A nanobody against a VapC-family toxin, mutation by mutation

What should a binder do with an acidic side chain that sits among tryptophan, proline and leucine? That is the puzzle this surface sets, and the starting nanobody answers it with two arginines. The target is a VapC-family toxin from Cytophagales, part of a type II toxin-antitoxin system; toxins of this family are typically RNA-cutting enzymes. Every structure here, and every change in binding, is a computational model's prediction and not an observation.

The target chain reads: MILLDTHIWIWWIQAPERLKPTTLHYLDSLPPSEIFINVISCWEVAKLVEKNKIELSESVSDWLANAVNRSGITIIPLEQSIIVDACNLPGTFHNDPADQLIVATARVKKLPLLTADGKILTYGFVQLYKE
The starting nanobody reads: QVQLVESGGGLVQAGDSLRLSCAASGLTSGVYPMGWFRQAPGREREFVASIFWNKGDTYGTDSVKGRFAISRDNAKNTMYLQMNSLKPEDTAVYYCAARVKTSSSIITRYWGQGTQVTVSS

The two are predicted to dock like this:
């Protein structure tokens, strides 16, 4: 079982050449139900499109419906326990609400987090998937 | 619509060679990557080898490097896995997989039905 951050999720389904080959092949060998995102990653995709940081050839709504339904991955909602943990993260963590919620999701659900974000990679209070 | 059909599996002795083929049909746009996975009884499916369509770059897992070679004939939409120096631990169902672009933004993953490779000692 594995939790993806938003960019890993986008690359896995849209730009797999941006992933290390070993990471891509690992994700592809898992049952889709063992791959998790938090619903906040859907919001991040919408924000990235709004800010012109990624390109989609379809509406954000259609992209999200296809990406979720076709992949068969598990979406974790913003539960109260995740929200509270995101606001009480131990140690020092940078002030990005989406990153805080994703890290809290990994902590509360006891899932290894797959990320390329250097700030999360150096944060010592979350289990990381080792690439 | 998209179909992947594996062939070339069989029963062989340790040290023998086999060549697997994966014929693809129903392709509409770029495929990244194409490759082979295998699953032995009671084990998780594992990656074997892949080939990137645009550059032709190949990648193989450590246990098969130097023994297995992947190639592709784009005119026939067929991918091959040459398996040399086969070992009993290579015994598995081998699956062809492809990522097919079904819209300009999303790549869909497709799997073949698998072909059995059995290597006796």
């Amino acid at each position: 079982m594995i939790l993806l951050d938003t960019h890993i999720w986008i690359w896995w389904i849209q730009a797999p050449e941006r992933l290390k080959p070993t990471t891509l092949h690992y994700l592809d060998s898992l049952p889709p139900s063992e791959i998790f995102i938090n619903v906040i990653s859907c919001w991040e995709v919408a924000k990235l499109v709004e800010k012109n940081k990624i390109e989609l050839s379809e509406s954000v709504s259609d992209w999200l419906a296809n990406a979720v339904n076709r992949s068969g991955i598990t979406i974790i909602p913003l539960e109260q326990s995740i929200i509270v943990d995101a606001c009480n993260l131990p140690g020092t963590f940078h002030n990005d609400p989406a990153d805080q919620l994703i890290v809290a999701t990994a902590r509360v659900k006891k899932l290894p987090l797959l990320t390329a974000d250097g700030k999360i990679l150096t944060y010592g209070f979350v289990q990381l998937y080792k690439e | 619509q998209v179909q992947l059909v594996e062939s070339g599996g069989g029963l062989v002795q340790a040290g023998d060679s086999l060549r697997l083929s994966c014929a693809a049909s129903g392709l509409t746009s770029g495929v990244y990557p194409m490759g082979w996975f295998r699953q032995a009884p009671g084990r998780e499916r594992e990656f074997v080898a892949s080939i990137f369509w645009n550059k032709g770059d190949t990648y193989g897992t450590d246990s098969v490097k130097g023994r297995f070679a992947i190639s592709r004939d784009n005119a026939k939409n067929t991918m091959y896995l040459q398996m040399n120096s086969l070992k009993p631990e290579d015994t598995a169902v081998y699956y062809c997989a492809a990522r097919v672009k079904t819209s300009s933004s999303i790549i869909t993953r497709y799997w073949g039905q698998g072909t059995q490779v059995t290597v006796s000692s």

Numbers simply count along each chain. The acidic residue is the target's Asp28, and the binder's Arg99 and Arg109, both in CDR3, form salt bridges with it. Nearby, the binder's Ser50 in CDR2 hydrogen-bonds to target His25. Further along CDR3, the backbone of Ile107 pairs with the backbone of target Ile13, while Ile106 lies against target Trp63, Asn66 and Ala67. This design is the first incumbent.

What happens if three polar contacts change together, through S50Y in CDR2 with R99K and S105D in CDR3? Predicted binding is reduced, and the incumbent stays. Ser50 was bonded to target His25, Arg99 to Asp28 and the backbone of Trp12, and Ser105 to Ser57. The model offers no trustworthy placement for the replacements. Lysine keeps the positive charge, so charge alone does not explain the loss; tyrosine's bulk in place of a small serine may contribute, but the three mutations cannot be separated.

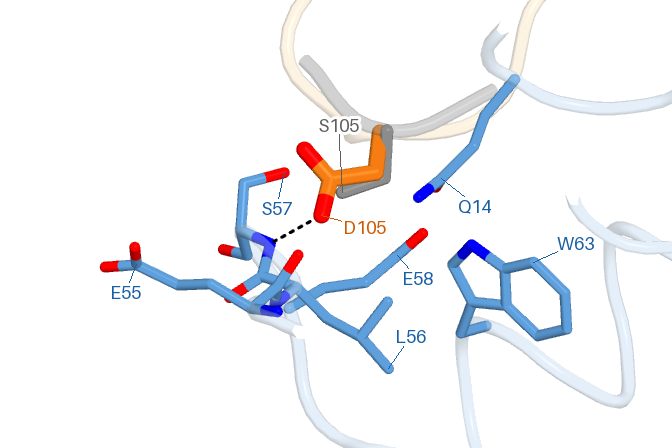
Close-up of S105D, with the old side chain gray, the new one orange, and the target's residues, including Leu56, Ser57 and Glu58, blue. The close-ups each come from a single predicted structure, whose polar contacts are dashed; a bond that most other predictions lack is treated as absent in the text.

Can Arg99 be given up for a greasy residue, R99L, with nothing else touched? This candidate underperforms in silico, and the incumbent holds. The arginine reached the backbone of target Trp12, lay on Pro16 and paired with Asp28. Leucine has no charge to offer Asp28, which probably accounts for much of the loss, though its own position is not reliably modelled. Here a single mutation carries the blame.

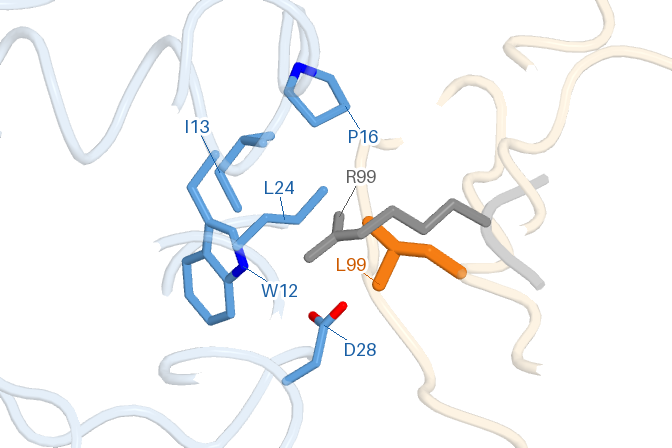
Close-up of R99L beside the target's Trp12, Pro16, Leu24 and Asp28.

Would more charge further along CDR3 help, with S105G, I107R and T108E together? The candidate is less likely to bind, by the model, so the incumbent remains. Ile107 had been resting on target Gln14 and Pro16, and Thr108 had no steady partner. A long, charged arginine is probably a poor substitute for isoleucine there. Since the new arrangement is uncertain and three residues moved, that stays a suspicion.

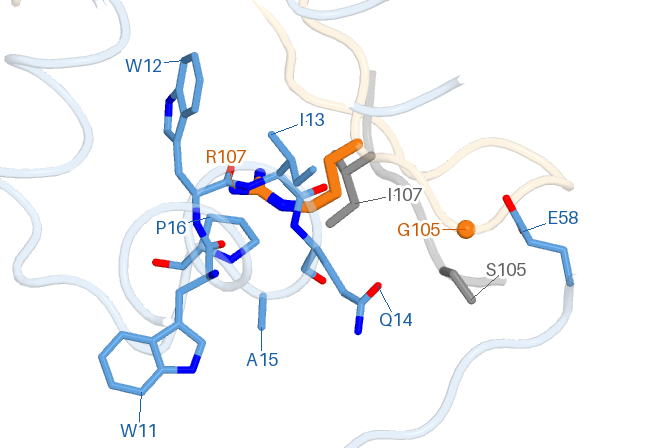
Close-up of I107R and S105G, laid onto the earlier design's pose, near the target's Ile13, Gln14, Pro16 and Glu58.

Now CDR2: the binder's Phe52 has no steady contact with the target, so what does F52I do? Computed binding goes up, and this candidate becomes the incumbent. Ile52 now rests against target Pro21, Leu24 and His25. The smaller, aliphatic side chain seems to suit this greasy patch better than the large aromatic ring. The neighbors shift too: Tyr32 gains Pro16 and Pro33 gains Asp28, while Tyr59 leaves Pro21 and Ser105 leaves Leu56.

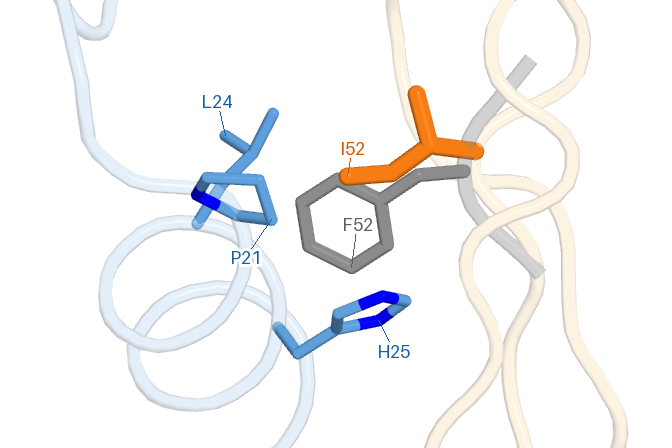
Close-up of F52I, with the old binder laid onto the new pose, beside the target's Pro21, Leu24 and His25.

If isoleucine works at 52, will its near twin leucine, in I52L joined by K101R and I106Q? Predicted binding is weaker, and the incumbent is kept. Leu52 no longer reaches target Leu24, and Asp57 loses its hydrogen bond to His25. Yet Arg101 gains a bond to the backbone of Gln14, and Ser104 and Ser105 gain bonds to Ser57 and Glu58. Gln106 still touches Asn66. The contacts do not settle why the balance is negative.

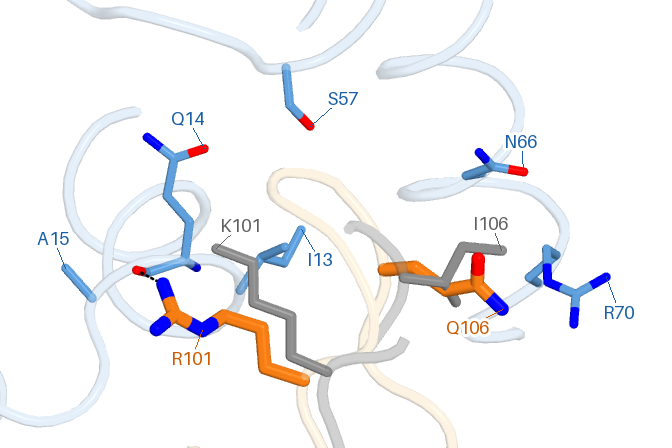
Close-up of I106Q and K101R near the target's Gln14, Ser57, Asn66 and Arg70.

What of Y32F in CDR1 with S104F and I107E in CDR3? Computed binding goes down sharply, and the incumbent survives. Before the change, Tyr32 touched target Pro16, Ser104 merely grazed Glu58, and Ile107 lay on Ile13 and Gln14. None of the three new side chains has a dependable position. Putting a negative charge where an oily side chain had been is a plausible cause, but not an isolated one.

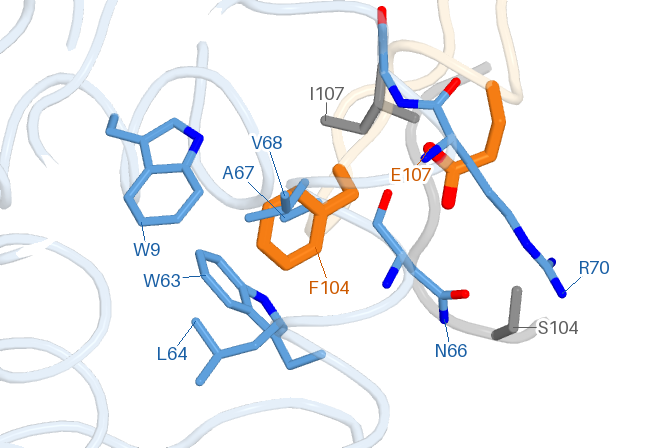
Close-up of S104F and I107E, laid onto the earlier design's pose, near the target's Trp63, Asn66, Ala67 and Arg70.

Could smaller residues in CDR3 do better, with S105G and I107S alongside P33I in CDR1? Predicted binding is reduced, and the incumbent stands. The backbone of Ser107 still pairs with Ile13, and its side chain touches Pro16, but the contact with Gln14 is gone. Ile33 only grazes Leu24 and His25, and Ile52 loses Pro21 and Leu24. Serine's small, polar side chain may simply offer too little greasy surface, though the other two mutations share the uncertainty.

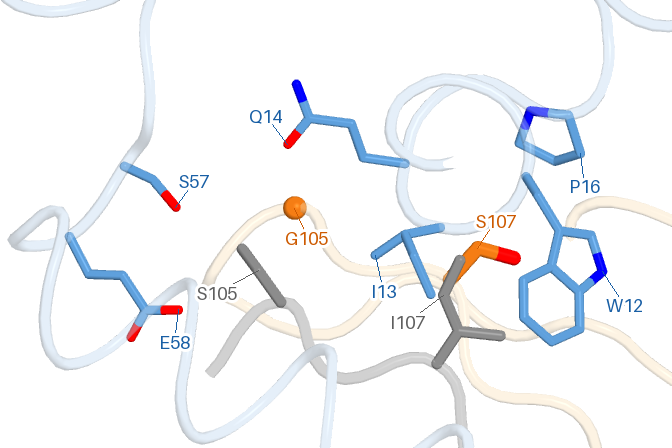
Close-up of I107S and S105G near the target's Ile13, Gln14, Pro16 and Ser57.

How does the surface take Y59R, S104Y and I106D? By the model, this candidate is far less likely to bind; no change of incumbent. Tyr59 had rested on target His25 and Ile106 on Asn66, with Ser104 just brushing Glu58. No reliable contacts replace them. Aspartate gives up isoleucine's hydrophobic surface for a charge, which may hurt, but the trio was tested only as a whole.

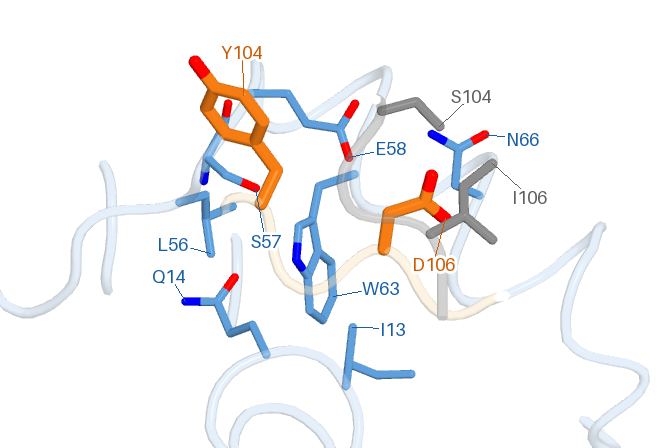
Close-up of S104Y and I106D, laid onto the earlier design's pose, near the target's Ser57, Glu58, Trp63 and Asn66.

Then why not go greasy throughout, with S50L, I52L and S104L? Predicted binding is much weaker, and the incumbent is untouched. Leucine's side chain cannot make the hydrogen bond that Ser50 gave target His25, a likely part of the cost. The model finds no convincing home for any of the three leucines, so the shares of blame stay unknown.

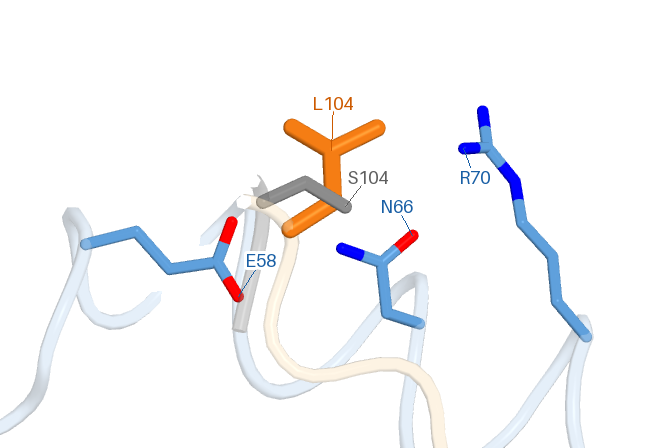
Close-up of S104L near the target's Glu58, Asn66 and Arg70.

What if the CDR3 loop instead takes K101R, S105G and I107M? This one outperforms in silico by a wide margin and becomes the incumbent. Arg101 bonds to the backbone of target Gln14 and pairs with Glu17, where Lys101 had only grazed Gln14. Met107 keeps a hydrophobic side chain against Ile13 and Pro16, and its backbone pairs with Ile13. Gly105 makes only light contact. Arginine's charge beside Glu17 may help, but the credit belongs to the group.

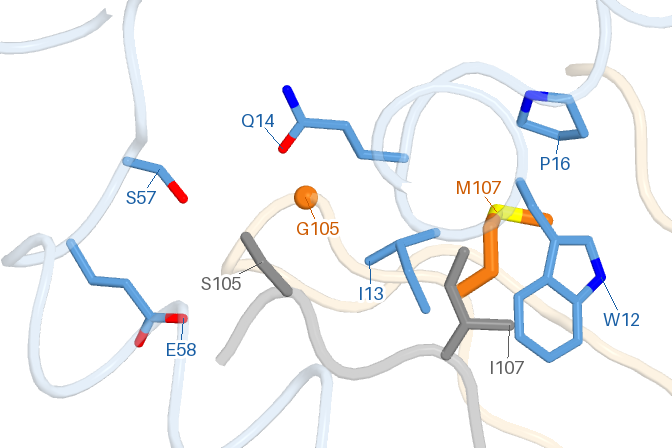
Close-up of I107M and S105G near the target's Ile13, Gln14, Pro16 and Ser57.

Does position 101 need that arginine, or would an aromatic ring do, as in R101F? Computed binding goes down, so the incumbent keeps its arginine. Phe101 does lie on target Gln14, but it loses both the bond to that residue's backbone and the salt bridge with Glu17. Phenylalanine has no charge or polar group to replace them, the likeliest reason for the drop.

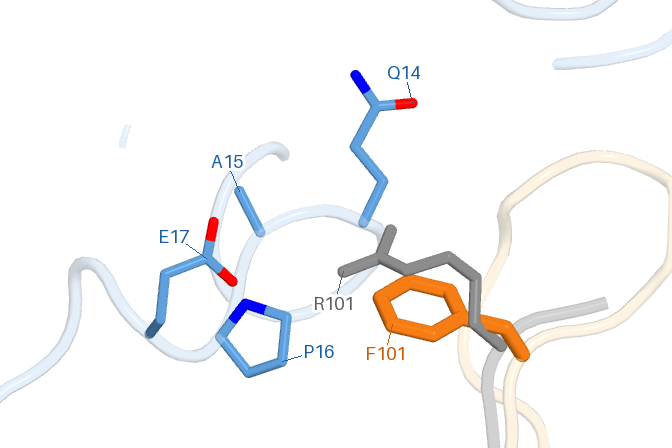
Close-up of R101F beside the target's Gln14, Pro16 and Glu17.

Can the light contact at 105 be strengthened, with G105D plus I51L and T58V in CDR2? Predicted binding is essentially unchanged, and the incumbent is retained. Asp105 gains a hydrogen bond to target Ser57 and touches Gln14, and Ile106 gains Asn66 and Ala67. In exchange, Arg101 loses Glu17, and the backbones of Asp57 and Ser104 lose their bonds to His25 and Ser57. Gains and losses may roughly cancel.

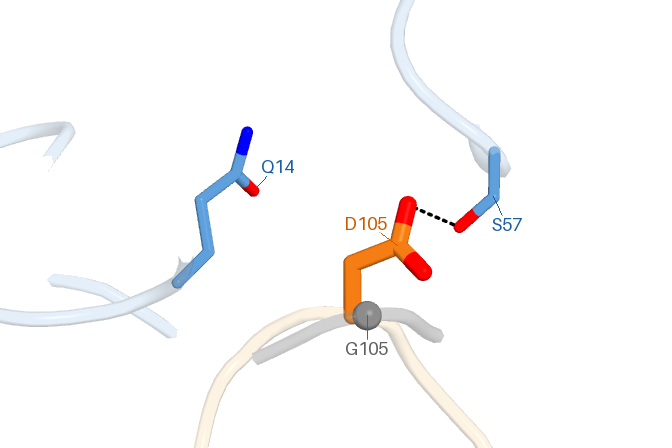
Close-up of G105D beside the target's Gln14 and Ser57.

What about moving positive charge around, with V31K, R101T and T108R? The candidate fares far worse in silico, and the incumbent stays put. Val31 had touched target Pro16 and Glu17, and Thr108 had bonded to Arg70. Arg108 would bring a second positive charge near Arg70, and like charges repel. That is one reasonable suspect among three, with no firm placement to test it.

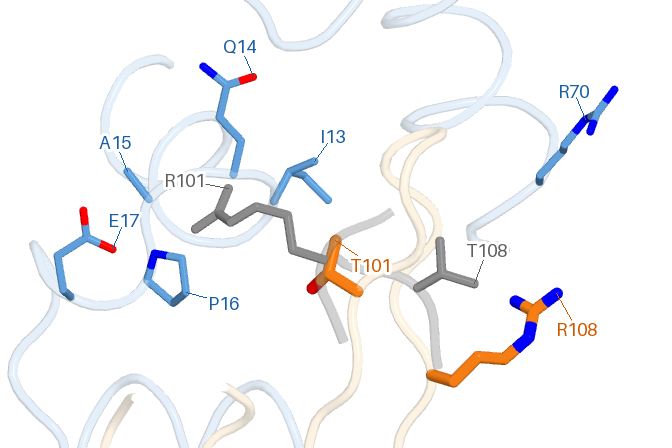
Close-up of R101T and T108R near the target's Gln14, Glu17 and Arg70.

Suppose R101F returns with S50Y and D57S? Predicted binding is reduced severely, and the incumbent is unmoved. The drop is larger than for R101F alone, so the CDR2 pair probably adds harm. Ser50 and the backbone of Asp57 had both bonded to target His25, and a bulky tyrosine may disturb that arrangement. Which of the two matters more cannot be told.

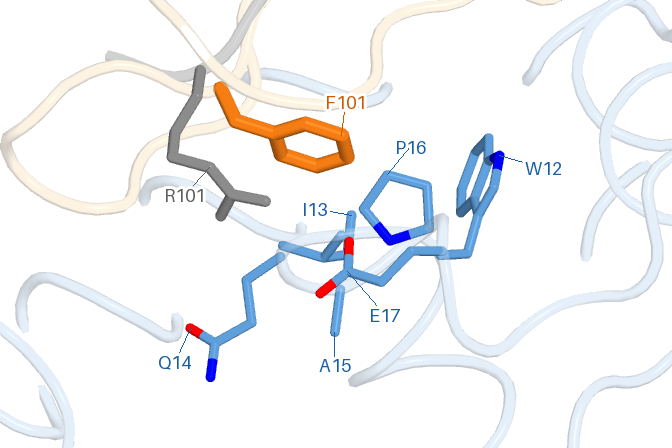
Close-up of R101F, laid onto the earlier design's pose, near the target's Gln14, Pro16 and Glu17.

Can two tyrosines and a proline give way to plain aliphatics, through Y32A, P33I and Y59L? Predicted binding is improved, and a new incumbent takes over. Ala32 touches target Pro16, Ile33 lies on Leu24, His25 and Asp28, and Leu59 stays on His25. These compact hydrophobic side chains seem to suit the patch. The gain outweighs a loss: Val31 leaves Pro16 and Glu17, and Arg101 no longer pairs with Glu17.

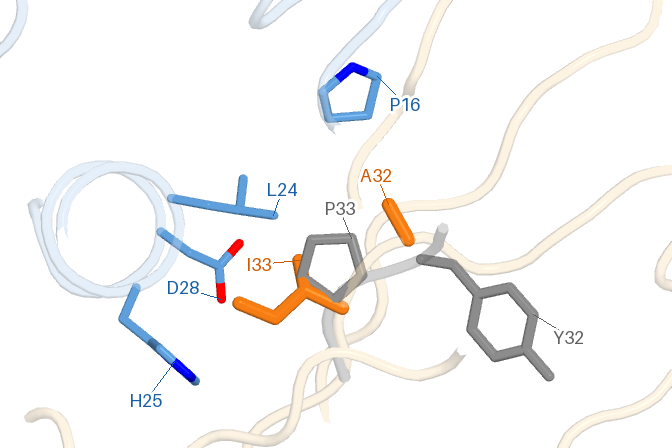
Close-up of P33I and Y32A near the target's Pro16, Leu24, His25 and Asp28.

With the surroundings changed, does position 52 now accept its original ring, I52F? It does not: computed binding goes down by a large amount, and the incumbent keeps Ile52. That residue was touching target Pro21, Leu24 and His25, and the phenylalanine has no confidently predicted contacts. Its greater size is the probable problem, in line with the earlier gain from the reverse mutation.

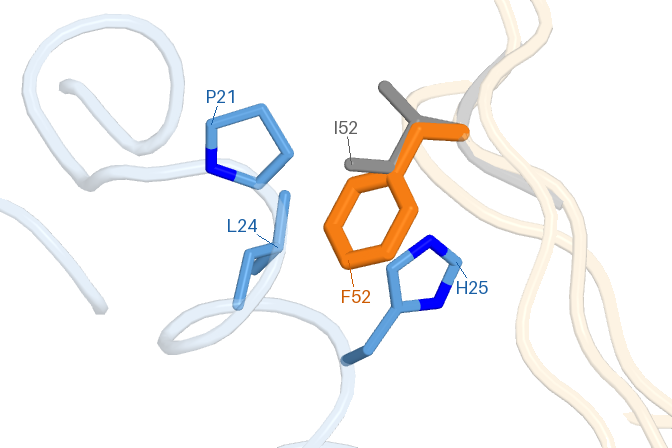
Close-up of I52F, laid onto the earlier design's pose, beside the target's Pro21, Leu24 and His25.

And K55D with D57S in CDR2, plus T108L in CDR3? The model rates this candidate more likely to bind, and it becomes the incumbent. Asp55 still only grazes target Pro21. Ser57 gives up Pro21 but keeps its hydrogen bonds to His25. Leu108 now lies against Arg70, which Thr108 merely brushed; leucine's larger hydrophobic surface may explain that contact. The gain belongs to all three together.

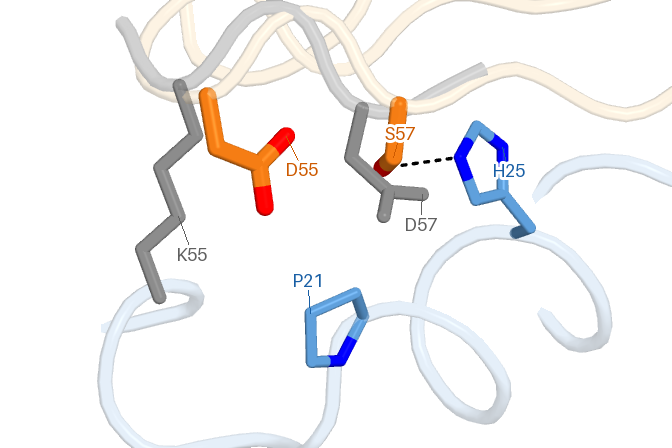
Close-up of D57S and K55D near the target's Pro21 and His25.

That incumbent is the overall best, with predicted binding far stronger than the starting design's: QVQLVESGGGLVQAGDSLRLSCAASGLTSGVAIMGWFRQAPGREREFVASIIWNDGSTLGTDSVKGRFAISRDNAKNTMYLQMNSLKPEDTAVYYCAARVRTSSGIMLRYWGQGTQVTVSS

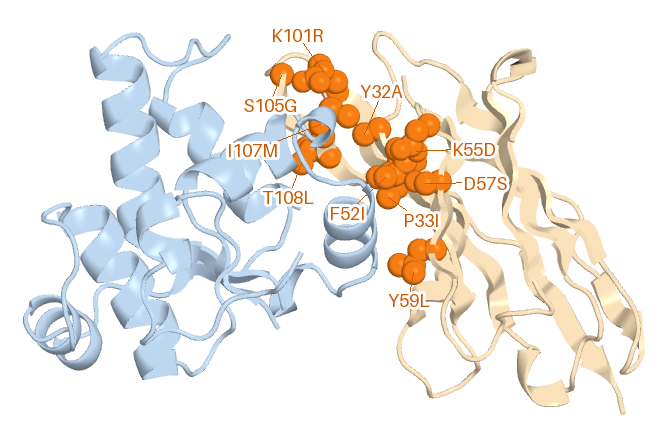
The whole final complex, with the target pale blue, the binder pale orange, and the side chains that differ from the start shown as orange spheres.

So what does this target want from a binder? The predictions favor arginine at 99, facing Asp28 and the backbone of Trp12: leucine lost on its own, and lysine lost in company. Arg109 also pairs with Asp28 and was never varied, so its worth is untested. At 52 they favor isoleucine over phenylalanine, shown in both directions; leucine appeared only in losing groups.

Around His25, keep serine at 50, since tyrosine and leucine there came only with losses. Aliphatics at 33 and 59 and serine at 57 belong to the best design, though isoleucine at 33 and serine at 57 also appeared in losing groups. At 101, arginine beats phenylalanine directly. At 107, a hydrophobic side chain looks best, with methionine in the final design; arginine, glutamate and serine all sat in losing groups. Isoleucine at 106 and serine at 104 are the cautious choices, because every group that replaced either one lost. Leucine at 108 came with a gain, arginine and glutamate with losses. Position 105 gives no clear verdict.

In short, the predictions favor positive charge for Asp28, compact greasy side chains for Pro21 and Leu24, and small hydrogen-bonding residues beside His25. They warn against bulky rings at 52 and, less certainly, against charge at 106 and 107.